# Side-chain replacements in a minibinder against HisH

The target is the bacterial imidazole glycerol phosphate synthase subunit HisH.

Target sequence: MITIVDYGGGNLTSVARAVSFLGFTPCITGDADEIRTADRIIFPGVGAAGAAMTAMEQGGIDLAMKEAFNAGVPMLGICVGCQIIMDQSQENDAVCLGLIPGEVRAFPQRMPSPEGGRLKVPHMGWNGLTVIRDHPLLQGVKKDDEFYFVHSYFPVPKDEGAVFGTTDYGVSFTSALGMDNLFATQFHLEKSGEPGLLILKNFCVWKPC

Starting binder sequence: GISKVELLLELAEEYQDEDPDLAFAFALMAHAEAKNEEIYDFFFLDEATRKEAERIFEEEYAKRQ

Here is the predicted structure of the unmutated complex.
């Protein structure tokens, strides 16, 4: 059973549908006790990291997720999920879960586009992934695979050892990161076609030790 | 005039805050158009959203020609 954390954010149905398509049983829940006893946790999300943290704190989900991480439960963050695992975010000076040391930063203003004009924020659309380090979740990802992004902020881990993949959009930014039983992507696995489903499948069978 | 890809990306940006599902539909259509491929990943996009996105795109594209 794959627990999908509901802290009031959208798009949970798409993640559950992808999990079901892969042959696994999804369970959407906002109950902290169910999260504490989960076998595997996916925490998706959209919007601002601070709003996500506020919603999690109101339900005790923040503490349940920290307990699950410390207990070695496999955990996967998607989109805003990859940001809230940092210490803090520049977006409204939000304090986050602090599972991986680092911060979340905004894209620079006025990034030149190779095609002329300027790159727009949010970064929206399909873009590549440069794999920096091997990870079980990235097994089978091809050099030409592309993933769906929609975000204005990105994580900046303090430790380079936490960086597993990067993406270029005006700057090179961390788009896949992890530590121990925790992995996260800035891109939407549930919206990225076969490459996204591959990573999600790898997570569903992942045994981090 | 404006290319199909350019218009689809503009629509995706326009709808991102108010209707993220439509925004995703436009972004997916732009991606398929850029690769000269049909949208075959309907699994990630429900039929009602696809039809609405196609309707909006066809209407807006006609205006820009």
């Amino acid at each position: 059973m794959i627990t999908i954390v509901d802290y009031g954010g959208g798009n949970l149905t798409s993640v559950a549908r992808a999990v079901s398509f892969l042959g696994f049983t999804p369970c959407i829940t906002g109950d902290a006790d169910e999260i504490r006893t989960a076998d595997r946790i996916i925490f998706p999300g959209v919007g601002a990291a601070g709003a996500a943290m506020t919603a999690m704190e109101q339900g005790g989900i923040d503490l349940a997720m920290k307990e699950a991480f410390n207990a070695g439960v496999p955990m996967l963050g998607i989109c805003v999920g990859c940001q809230i695992i940092m210490d803090q975010s520049q977006e409204n000076d939000a304090v986050c879960l602090g599972l991986i040391p680092g911060e979340v930063r905004a894209f620079p203003q006025r990034m030149p586009s190779p095609e002329g004009g300027r790159l727009k924020v949010p970064h929206m659309g399909w873009n590549g992934l440069t794999v920096i380090r091997d990870h079980p979740l990235l097994q089978g990802v091809k050099k030409d695979d592309e993933f769906y992004f929609v975000h204005s902020y990105f994580p900046v881990p303090k430790d380079e050892g936490a960086v597993f993949g990067t993406t270029d959009y005006g700057v090179s930014f961390t788009s896949a990161l992890g530590m121990d039983n925790l992995f996260a992507t800035q891109f939407h696995l549930e919206k990225s076609g076969e490459p996204g489903l591959l990573i999600l499948k790898n997570f569903c069978v992942w045994k981090p030790c | 005039g404006i290319s199909k890809v350019e218009l689809l990306l503009e629509l995706a940006e326009e709808y991102q805050d108010e209707d993220p599902d439509l925004a995703f539909a436009f972004a997916l259509m732009a991606h398929a158009e850029a690769k000269n491929e049909e949208i075959y990943d309907f699994f990630f996009l429900d039929e009602a959203t696809r039809k609405e996105a196609e309707r909006i795109f066809e209407e807006e594209y006609a205006k820009r020609q």

All structures and binding outcomes here are computed predictions, with nothing measured at the bench.

1. L28P, H31V and F43I together sharply decrease predicted affinity relative to the starting design, our template until a variant betters it. In the template, binder Leu28 and His31 in helix 2 rest against target Trp126, and the binder's loop residue Phe43 meets target Phe21. The variant cannot be placed reliably on HisH. Proline may well disrupt the helix, but its effect cannot be separated from those of the other replacements.

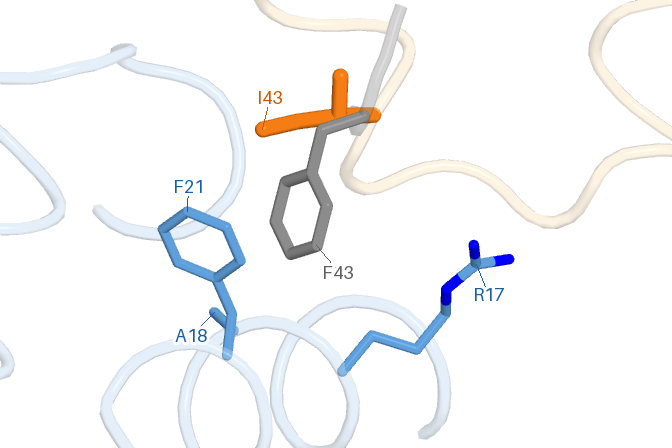
F43I near target Arg17, Ala18 and Phe21, with the old side chain in gray, the new one in orange and target residues in blue. Here and below, any dashes link polar atoms that lie close in one sampled model; some don't hold up in repeat predictions, and the text doesn't count them.

2. A23W is expected to make a much weaker binder. The binder's Ala23, in helix 2, only grazes target Tyr148, and with tryptophan there the binding mode becomes uncertain. The likely reading is that this spot has room for a methyl group but not an indole.

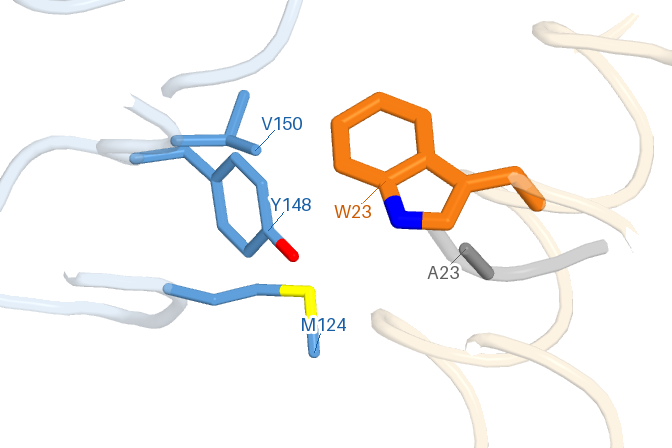
A23W with target Met124, Tyr148 and Val150.

3. The variant carrying A12V, Q16W and F24V underperforms badly in silico. In the template's helix 1, Ala12 brushes target Met124 and Gln16 lies against target Met124 and Val150, while Phe24 in helix 2 sits against target Tyr148 and Lys191. No dependable complex emerges for the variant, so crowding along helix 1 and loss of the ring at position 24 both remain plausible causes.

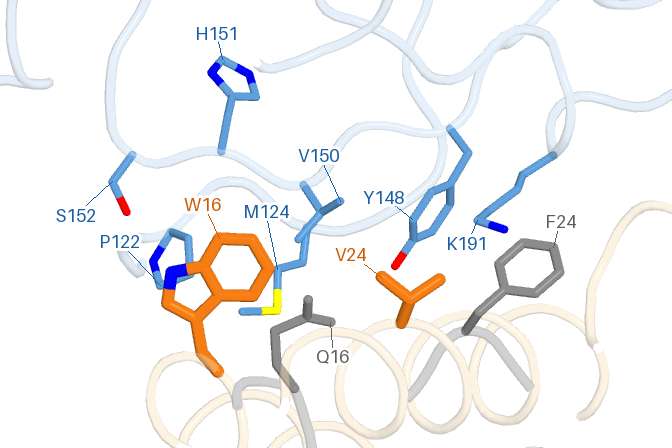
Q16W and F24V amid target residues including Met124, Tyr148, Val150 and Lys191.

4. Combining Q16D, F24W and L28F is expected to hurt binding. In the template's geometry, this would bring a carboxylate toward the target's nonpolar Met124 and Val150, and bulkier side chains against its Tyr148 and Trp126. Either could be costly, but the variant's placement is too uncertain to tell.

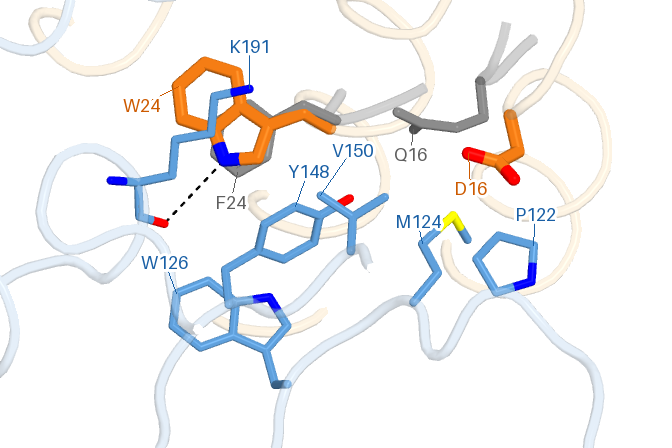
F24W and Q16D with target residues including Met124, Trp126, Tyr148 and Val150.

5. With F24M alone, predicted affinity decreases. Methionine keeps this binder position hydrophobic, yet the complex is no longer well defined. Greasiness is apparently not enough beside target Tyr148 and Lys191, where a flat, rigid ring of phenylalanine's size probably fits better than a flexible chain.

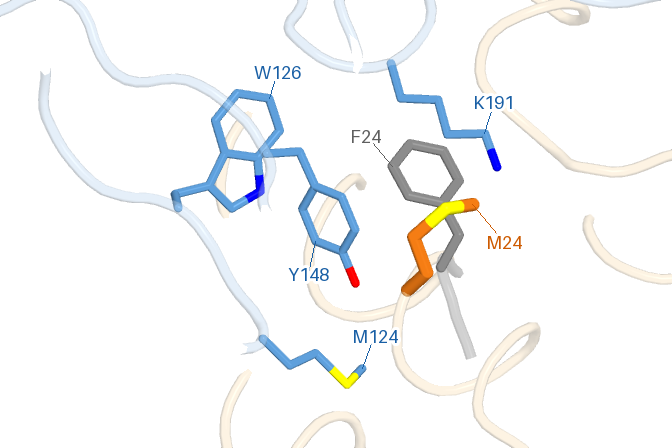
F24M beside target Met124, Trp126, Tyr148 and Lys191.

6. D41P leaves predicted affinity essentially unchanged. Neither aspartate nor proline at this binder loop position makes a lasting contact with HisH, which may be why the swap is tolerated. The template keeps Asp41.

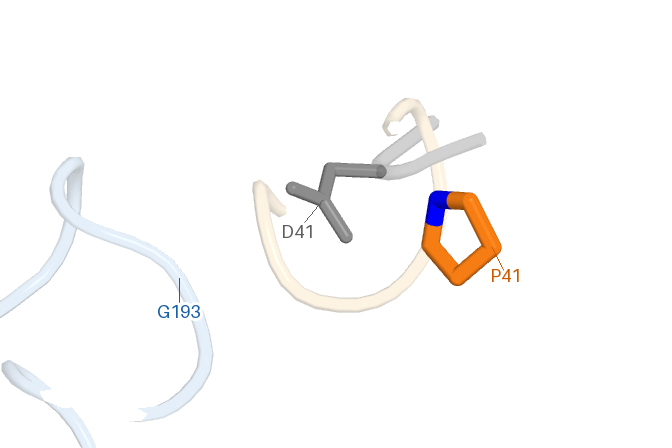
D41P shown with target Gly193.

7. H31Y, K35Q and F44I give what is expected to be a weaker binder. The template has His31 against target Trp126, Lys35 in a salt bridge with target Glu146, and Phe44 against target Leu197. Glutamine cannot keep the charge pair, and isoleucine gives up an aromatic face in the loop. Without a trustworthy model of the complex or separate tests, however, no single replacement can be blamed.

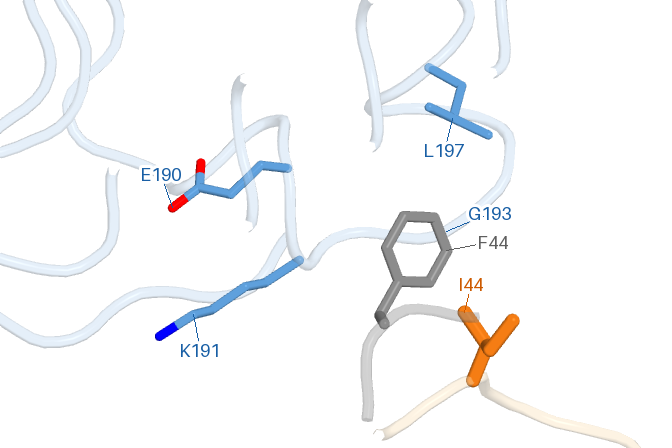
F44I near target Glu190, Lys191, Gly193 and Leu197, with the variant superposed on the template's pose.

8. F42T increases predicted affinity. The binder's loop residue Phe42 has no consistent partner on HisH, whereas Thr42 settles against target Phe21 and Leu197. The smaller, branched side chain probably lets the loop approach this hydrophobic patch on the target's helices more closely. This variant becomes the template.

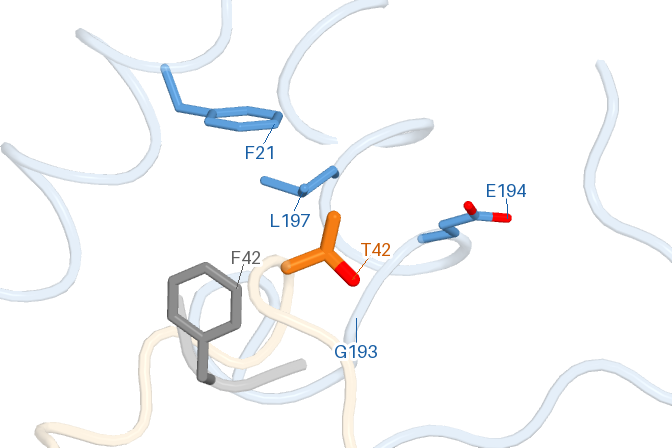
F42T with target Phe21, Gly193, Glu194 and Leu197, the old binder superposed on the new pose.

9. With A12S, L28A and K35R, the binder underperforms the template in silico. Its positions 12 and 35 make only glancing contact with target Met124 and Glu146, respectively, both before and after. The visible difference is at position 28, where leucine leans on target Trp126 and alanine hardly reaches it. That lost packing is a reasonable suspect, though it is not tested alone.

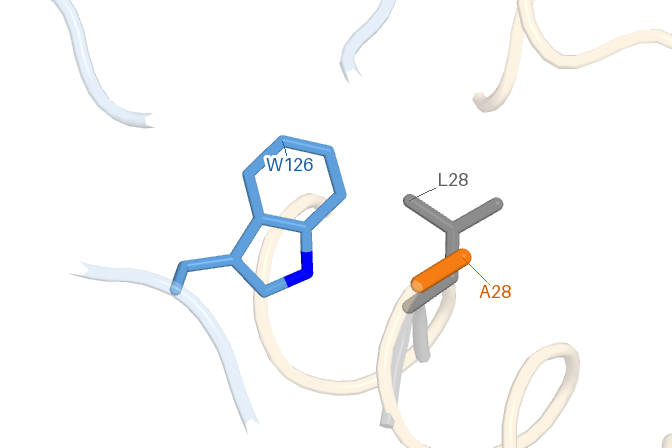
L28A next to target Trp126.

10. E13Y, F24Y and H31Y together produce a large increase in predicted affinity. Binder Tyr13 gives up glutamate's salt bridge to target Lys120 but still lies along that residue, spreads onto target Pro122 and Met124, and hydrogen-bonds to the Pro122 backbone. Binder Tyr24 keeps the contacts with target Tyr148 and Lys191, adds target Trp126, and hydrogen-bonds to the Lys191 backbone. Binder Tyr31 rests on Trp126 as histidine did, and binder Thr42 now also reaches target Gly193 and Glu194. Tyrosine plausibly suits this surface because the target's loops offer both nonpolar side chains for a ring and free backbone groups for a hydroxyl. The credit belongs to the set, particularly as H31Y also appears in variant 7, and all three replacements enter the template.

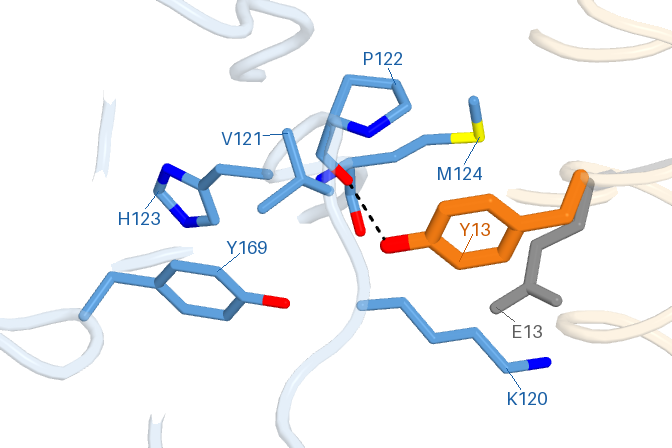
E13Y among target residues including Lys120, Pro122 and Met124.

11. Y40K is expected to help binding. Tyr40 in the binder's loop has no persistent target contact, and Lys40 only just reaches target Glu194, while the template's salt bridge from Lys35 to target Glu146 is lost. A positive charge near Glu194 may be favorable, but the contacts do not really explain the gain. Lys40 is carried forward.

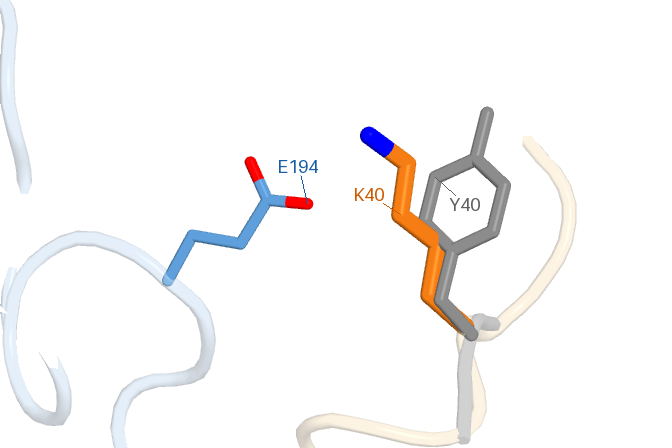
Y40K shown with target Glu194.

12. Predicted affinity decreases with F43V. In the current template, Phe43 lies against target Trp126, Ser192 and Gly193, a different berth from its starting one beside target Phe21. Valine retains only a faint contact with Gly193 and seems too short to span the site.

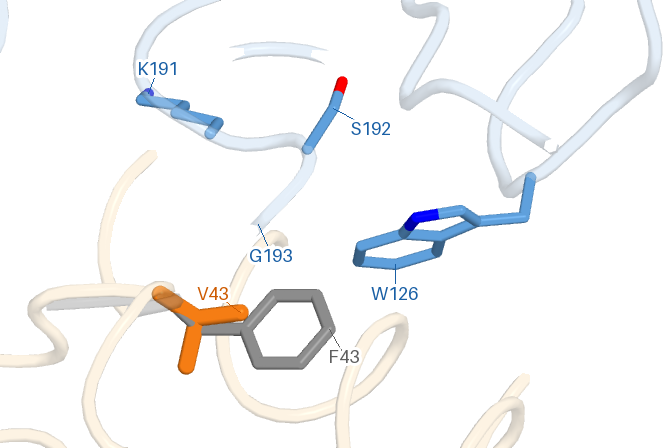
F43V with target Trp126, Lys191, Ser192 and Gly193.

13. Q16M, L28M and F44M are together expected to hurt binding severely. Binder Met16 keeps target Met124 but exchanges Val150 for Pro122, and binder Met28 still meets target Trp126. The template's Phe44 nestles among target Arg17, Ala18, Phe21 and Leu197; methionine preserves its backbone hydrogen bond to Arg17 but loses Ala18 and Leu197. Closer packing of binder Ala12 against target Met124 does not compensate. Poorer filling of these sites and added flexibility could both contribute.

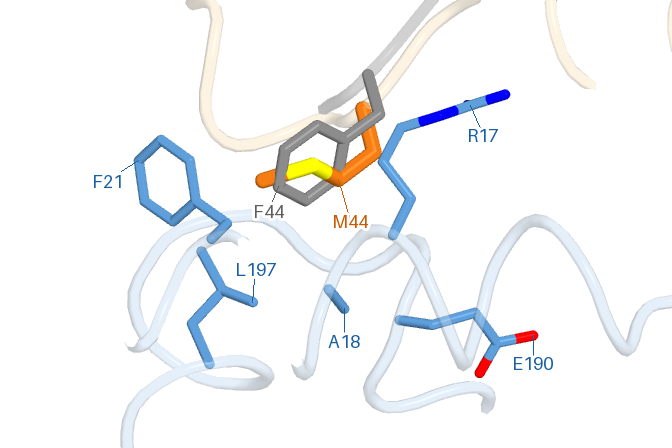
F44M among target Arg17, Ala18, Phe21, Glu190 and Leu197.

14. The variant with Y13H, Y24Q and F44Y is expected to be a far weaker binder. It removes both binder tyrosines that hydrogen-bond to the target backbone, at Pro122 and Lys191, and adds a hydroxyl to the ring facing the target's nonpolar Ala18, Phe21 and Leu197. Any of these might matter, but the prediction settles on no clear arrangement from which to read new contacts.

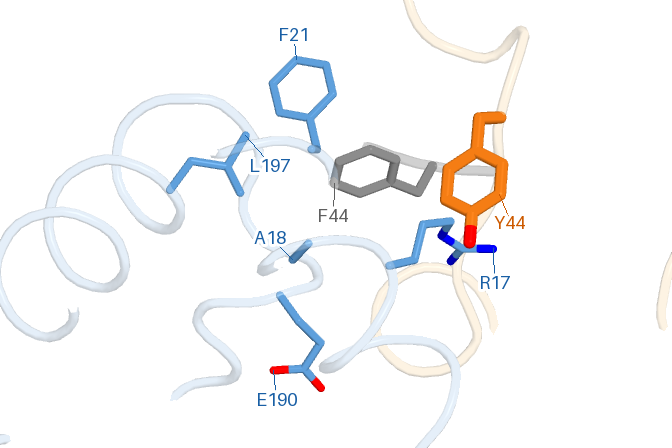
F44Y near target Arg17, Ala18, Phe21 and Leu197, with the variant superposed on the template's pose.

15. F43D underperforms in silico. Like valine, aspartate loses the ring's contacts with target Trp126 and Ser192 and merely skims Gly193, and binder Thr42 also loses its packing against that glycine. Since a small nonpolar residue and a small charged one both fall short, the missing ring is the simplest explanation.

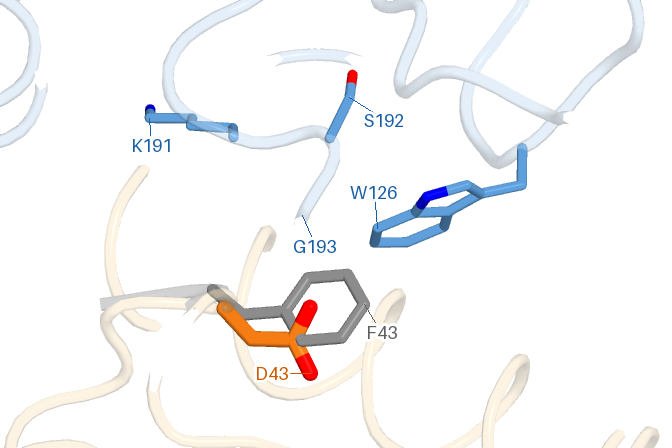
F43D with target Trp126, Lys191, Ser192 and Gly193.

The best design overall is variant 11, which carries E13Y, F24Y, H31Y, Y40K and F42T. It far outperforms the starting design in silico, and its interface is modelled with confidence.

Final binder sequence: GISKVELLLELAYEYQDEDPDLAYAFALMAYAEAKNEEIKDTFFLDEATRKEAERIFEEEYAKRQ

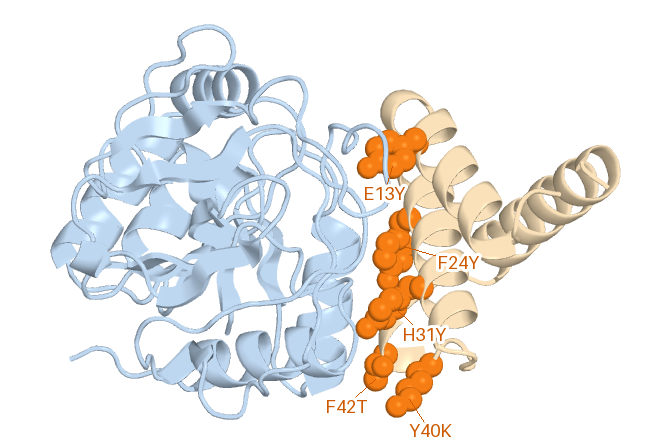
The whole final complex, with HisH in pale blue, the binder in pale orange and side chains that differ from the start as orange spheres.

On the binder's helices, the predictions favor rings that can also form hydrogen bonds. Tyr13 covers target Lys120, Pro122 and Met124, and Tyr24 covers target Trp126, Tyr148 and Lys191, each also bonding to the target backbone. Tyr31 rests on target Trp126 and, in the final model, hydrogen-bonds to target Glu146. The evidence supports these tyrosines as a group. Binder Gln16, against target Met124 and Val150, and binder Leu28, against Trp126, look worth keeping, although neither is replaced alone.

In the binder's loop, the predictions favor a compact threonine at 42 against target Phe21 and Leu197, phenylalanine at 43 reaching target Trp126, Ser192 and Gly193, and phenylalanine at 44 among target Arg17, Ala18, Phe21 and Leu197. Lysine is preferred to tyrosine at the peripheral position 40.

The clearest things to avoid in the binder are tryptophan at 23, methionine in place of the ring at 24, and short side chains at 43. Proline within helix 2 and departures from Phe44 also look unfavorable in the predictions, though that evidence comes only from combined replacements.